User: The target is a bacterial ASCH domain-containing protein.

Target sequence: MKAITVRQPWAWAIIFAGKDIENRNWPTLFRGNVAIHAAKGMTIKEYEEAAKLFLHYHRKKIPDLKVITRGAVIGFVDIVDCVTNSKSKWFGGAYGFVLKNPRSIEPIYCNGALGFWQLPPKIEKEVIRKASK

Starting binder: HLTKKQLMQQFEDTMMPLYRRLQREVKAAFRAAGLGGDNEEANDAFTDEYERVLDGIYLEAFKAAEKMTNDEVEALIRALQ

All structures and effects on binding here are computed predictions, untested by experiment.

What happens when binder Arg20 changes to Asn?

Advisor: Predicted binding is improved, and this mutant becomes the working design. On the binder's first helix, Arg20 rests against target Leu114 and Trp117 and hydrogen-bonds to the Phe116 backbone. Asn keeps the bond without that packing, suggesting that a compact polar group is enough here.

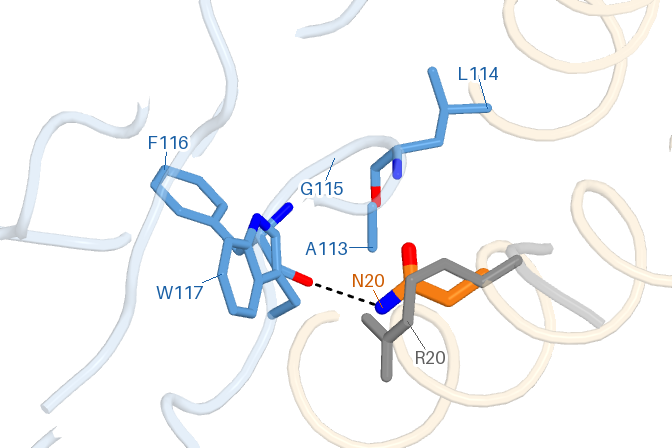
Arg20 to Asn near target Leu114, Phe116 and Trp117, with the old side chain gray, the new one orange and target residues blue. These views use one predicted model apiece and draw its polar contacts as dashes; the discussion ignores those that don't recur across predictions.

User: What about Glu12 to Val?

Advisor: The mutant ranks far lower, so Glu12 stays. This first-helix glutamate hydrogen-bonds to target Thr28 and the Leu29 backbone. Valine's side chain cannot do so, which may explain the drop, but the mutant has no reliably modelled placement.

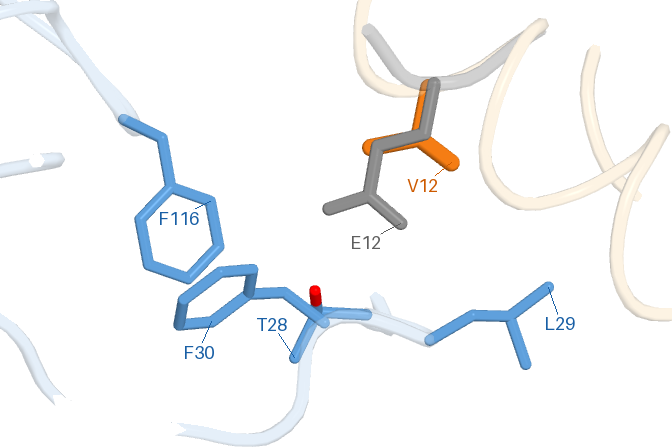
Glu12 to Val, overlaid on the earlier design's pose, near target Thr28 and Leu29.

User: And Gln23 to Glu with Tyr50 to Leu?

Advisor: The modelled interaction gets much stronger, and both mutations are kept. Gln23 lies against target Leu114; Glu also reaches Ala113 and hydrogen-bonds to the Leu114 backbone, as suits a carboxylate. Binder position 50, on the second helix, makes no lasting target contact either way. The new bond is a plausible cause, but neither mutation is assessed alone.

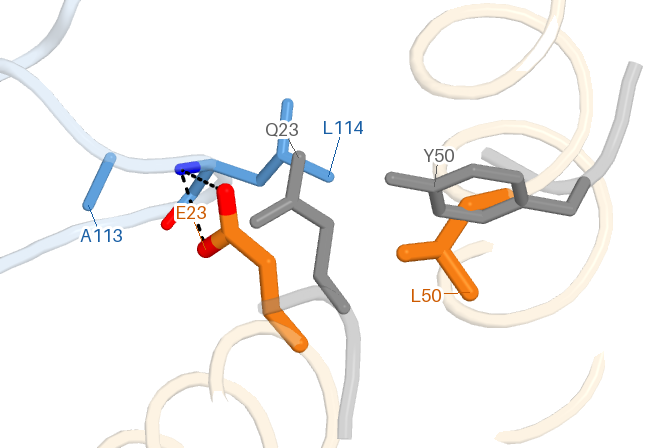
Gln23 to Glu and Tyr50 to Leu, with target Ala113 and Leu114.

User: How about Glu23 to Met with Glu51 to Arg?

Advisor: Predicted binding is sharply reduced. Met still touches target Leu114 but cannot bond to its backbone, while the charge reversal on the second helix removes Glu51's salt bridge to target Arg24. Either loss could matter, and both glutamates stay.

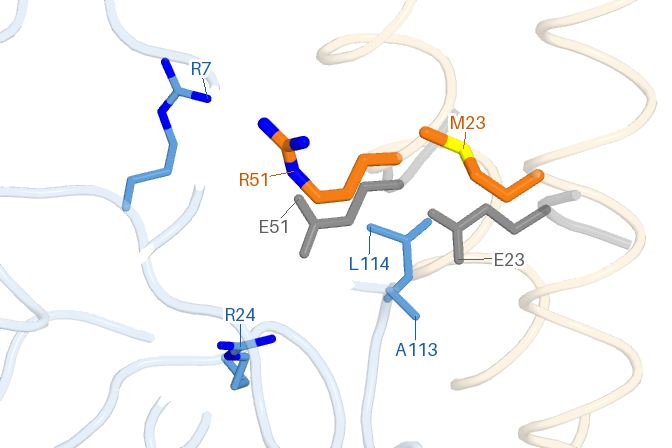
Glu23 to Met and Glu51 to Arg, with target Arg24 and Leu114.

User: What do Gln9 to Ile and Leu59 to Trp do?

Advisor: Together they rank far lower and are dropped. Ile keeps Gln9's contact with target Leu29, and Trp keeps Leu59's with target Pro27 and Tyr95. Farther away, binder Tyr19 loses target Leu114 and Gly115. The local contacts do not explain the decline.

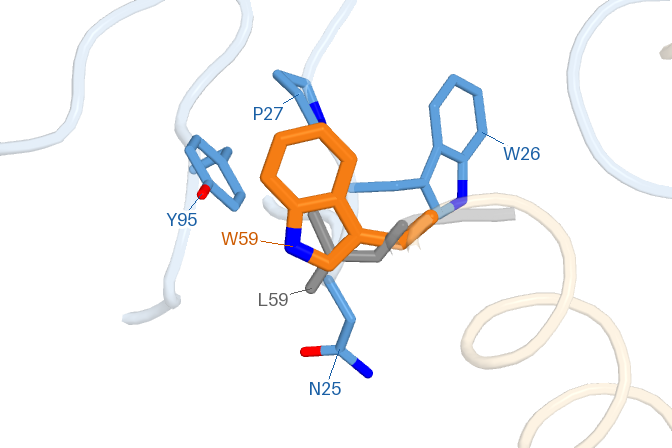
Leu59 to Trp beside target Pro27 and Tyr95.

User: And Asn20 to Gln with Glu23 to Arg?

Advisor: The modelled interaction gets weaker, so neither is kept. In the working design, Asn20 bonds to the backbone of target Leu114 and Phe116, and glutamine's similar amide preserves this. Arg loses Glu23's backbone bond, making it the likelier, though unproven, cause.

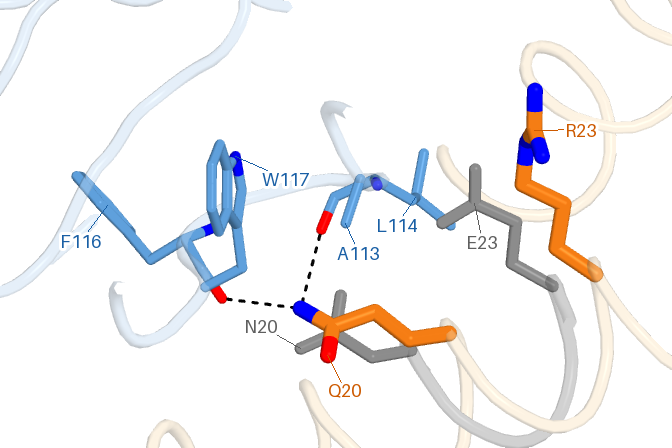
Asn20 to Gln and Glu23 to Arg near target Ala113, Leu114 and Phe116.

User: What about Glu23 to Asp with Phe62 to Val?

Advisor: This mutant ranks lower and is set aside. Asp keeps the charge but loses the bond to target Leu114, perhaps for lack of reach. On the second helix, Phe62 sits against target Pro27 and Leu29, whereas the smaller Val only grazes Pro27.

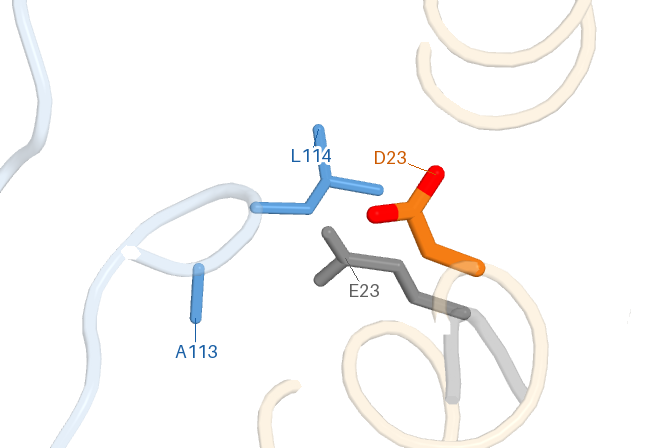
Glu23 to Asp beside target Ala113 and Leu114.

User: How do Gln9 to Lys and Pro17 to Glu fare?

Advisor: Predicted binding is essentially unchanged, and the working design stands. Lys leans on target Leu29 as Gln does, and neither Pro nor Glu at binder position 17 consistently meets the target.

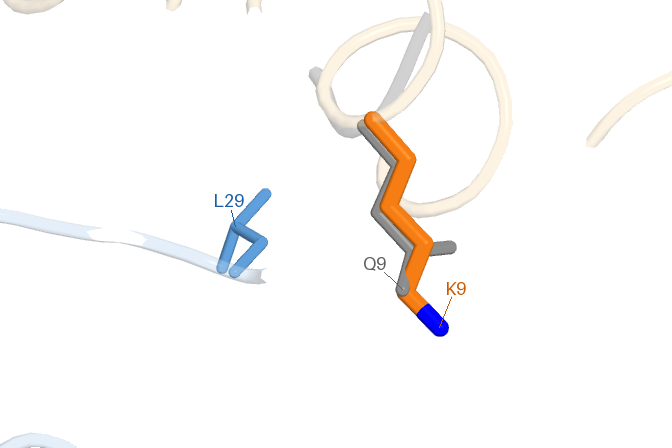
Gln9 to Lys beside target Leu29.

User: And Lys5 to Leu?

Advisor: It ranks about the same and is not adopted. Early in the first helix, Lys5 just brushes target Leu29. Leu packs against it more fully, but the added hydrophobic contact brings no evident benefit.

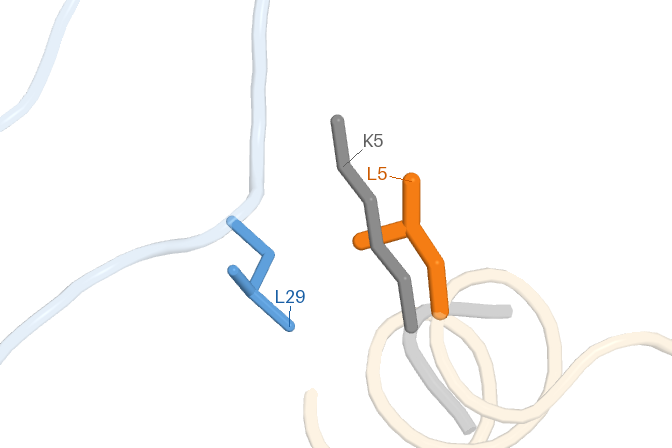
Lys5 to Leu beside target Leu29.

User: What happens with Asn20 to Gly and Asp44 to Thr?

Advisor: Predicted binding is reduced, so both are discarded. Gly has no side chain to make Asn20's backbone bonds. On the second helix, Thr trades Asp44's salt bridge to target Arg7 for contact with target Thr43. Either polar loss may contribute.

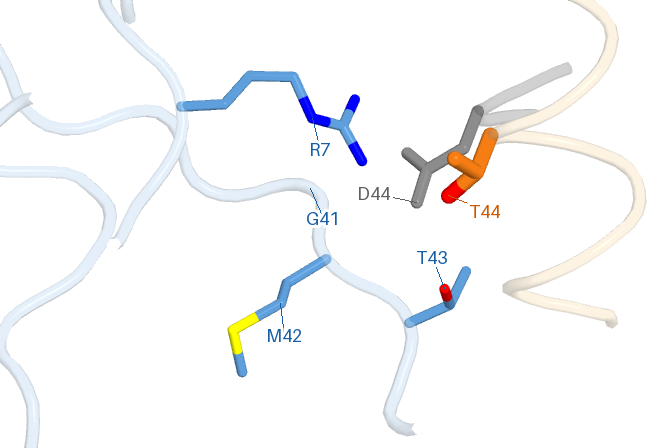
Asp44 to Thr near target Arg7 and Thr43.

User: What about Asn20 to Trp?

Advisor: The modelled interaction gets much weaker, and Asn stays. The ring lies against target Ala113 and Trp117, but the bonds to the Leu114 and Phe116 backbone disappear. Extra surface apparently cannot replace them.

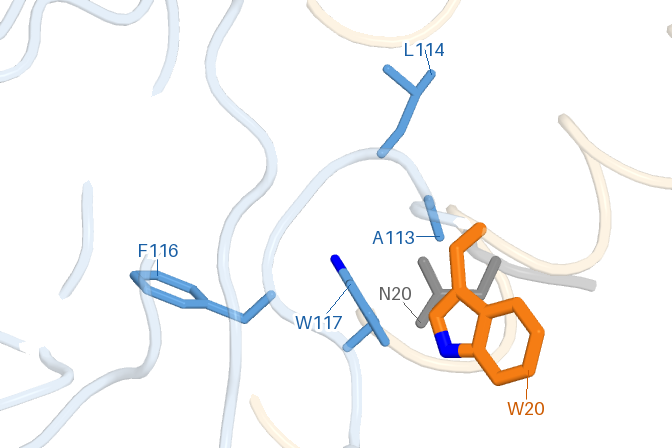
Asn20 to Trp among target Ala113, Leu114, Phe116 and Trp117.

User: And Glu23 to Leu with Phe62 to Ile?

Advisor: The pair ranks far lower and is left out. Leu touches target Leu114 without glutamate's hydrogen bond or Ala113 contact. Ile, lacking phenylalanine's broad ring, loses target Leu29 and scarcely reaches Pro27. Their effects cannot be separated.

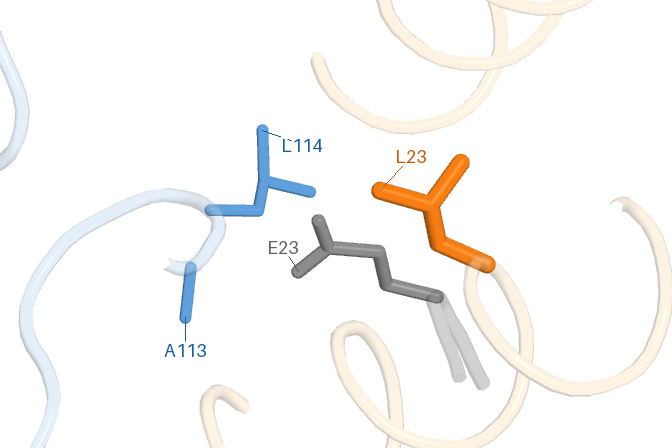
Glu23 to Leu beside target Ala113 and Leu114.

User: How about Glu23 to Trp with Thr47 to Lys?

Advisor: Predicted binding is reduced, leaving the working design as it is. Trp covers target Ala113 and Leu114 but loses the backbone bond, again suggesting that packing is insufficient. Binder position 47 merely swaps a glancing contact with target Leu114 for one with Gly41.

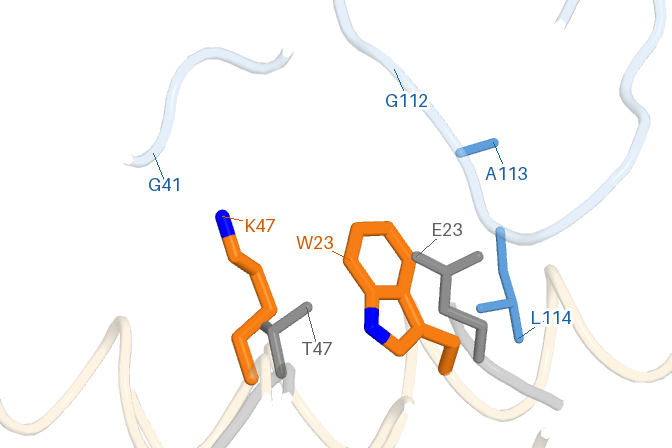
Glu23 to Trp and Thr47 to Lys, with target Gly41, Ala113 and Leu114.

User: What does Asn20 to Leu do?

Advisor: It makes the modelled interaction much weaker and is not kept. Leu nestles against target Ala113 and Leu114 without bonding to the backbone, and binder Met16 and Tyr19 lose contacts with that loop. Since Leu is close to Asn in size, the missing amide probably matters.

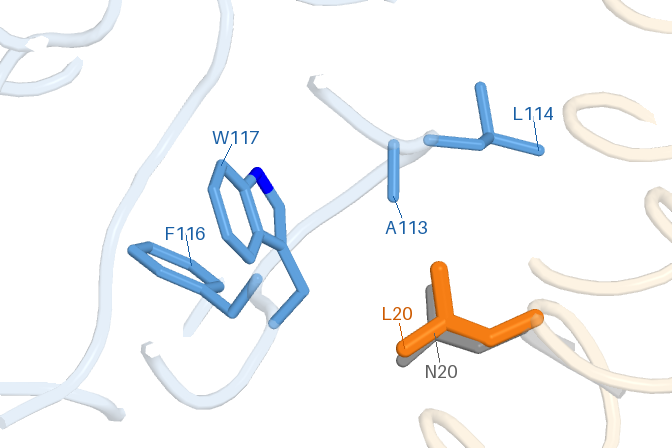
Asn20 to Leu near target Ala113, Leu114 and Phe116.

User: And Tyr19 to Arg with Glu51 to Arg?

Advisor: This mutant ranks lower, so neither carries forward. Arg19 keeps tyrosine's contact with target Leu114 but loses Gly115. Arg51 gives up the salt bridge to target Arg24 and sits near target Arg7, where repulsion is plausible. Binder Glu23 also loses its backbone bond.

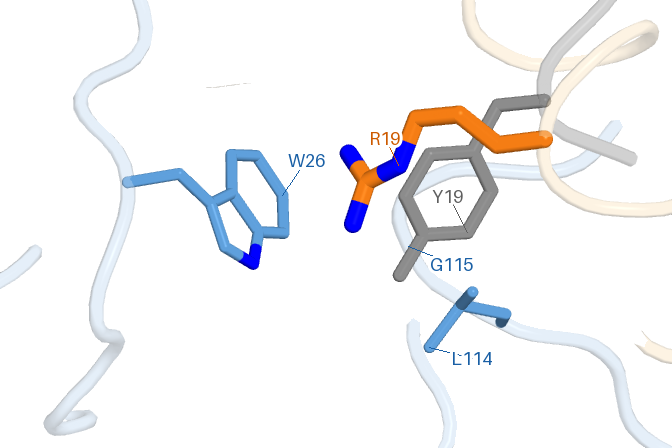
Tyr19 to Arg near target Trp26, Leu114 and Gly115.

User: What about Val26 to Ala with Asp48 to Gln?

Advisor: Predicted binding is improved, and both join the working design. Binder position 26 has no persistent target contact before or after. Asp48 has none either, but the longer Gln reaches from the second helix to target Arg7. That may help, although the gain belongs to the pair.

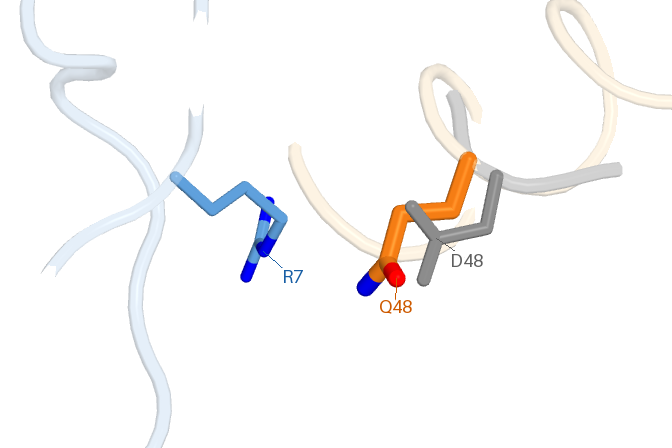
Asp48 to Gln beside target Arg7.

User: And Met16 to Phe with Tyr19 to Ile?

Advisor: The ranking is about level, so neither is adopted. Phe keeps methionine's contacts with target Trp26 and Phe116 and adds Gly115, while Ile loses tyrosine's hold on target Leu114 and Gly115. Gains and losses may offset each other.

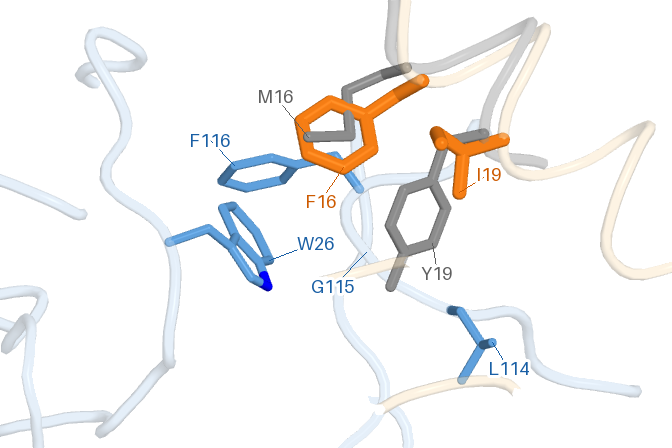
Met16 to Phe and Tyr19 to Ile, with target Trp26, Leu114, Gly115 and Phe116.

User: Which design ranks highest, and what does this target want?

Advisor: The best carries Arg20 to Asn, Gln23 to Glu, Val26 to Ala, Asp48 to Gln and Tyr50 to Leu. It ranks far above the start, with a confidently predicted interface.

Final binder: HLTKKQLMQQFEDTMMPLYNRLEREAKAAFRAAGLGGDNEEANDAFTQELERVLDGIYLEAFKAAEKMTNDEVEALIRALQ

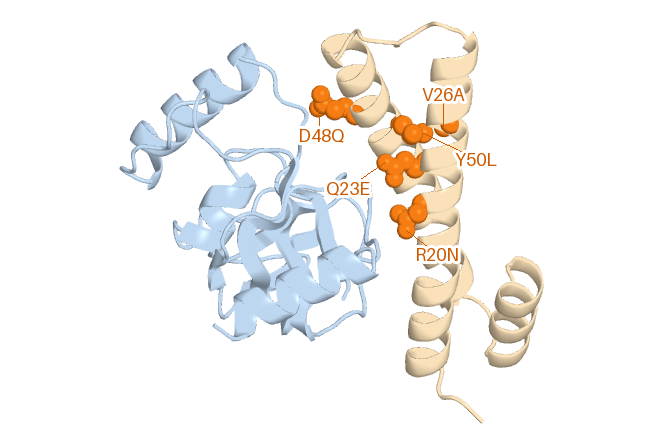
The final complex, with the target pale blue, the binder pale orange and side chains that differ from the start as orange spheres.

On the binder's first helix, the predictions favor polar side chains that bond to the backbone of target loops: Glu12 to Leu29, Asn20 to Leu114 and Phe116, and Glu23 to Leu114. Single mutations support Glu12 and Asn20, while the case for Glu23 rests on pairs.

On the second helix, paired mutations favor acidic Asp44 and Glu51 opposite target Arg7 and Arg24, Gln48 against target Arg7, and aromatic Phe62 over target Pro27 and Leu29. Binder Met16, Asp55 and Tyr58 surround target Trp26, though the latter two are never varied.

The predictions argue against hydrophobic replacements at binder positions 12, 20 and 23 and, less directly, against positive charge at 51, a smaller side chain at 62, or Ile9 combined with Trp59. Above all, they favor keeping hydrogen bonds to the target's backbone over trading them for more packing.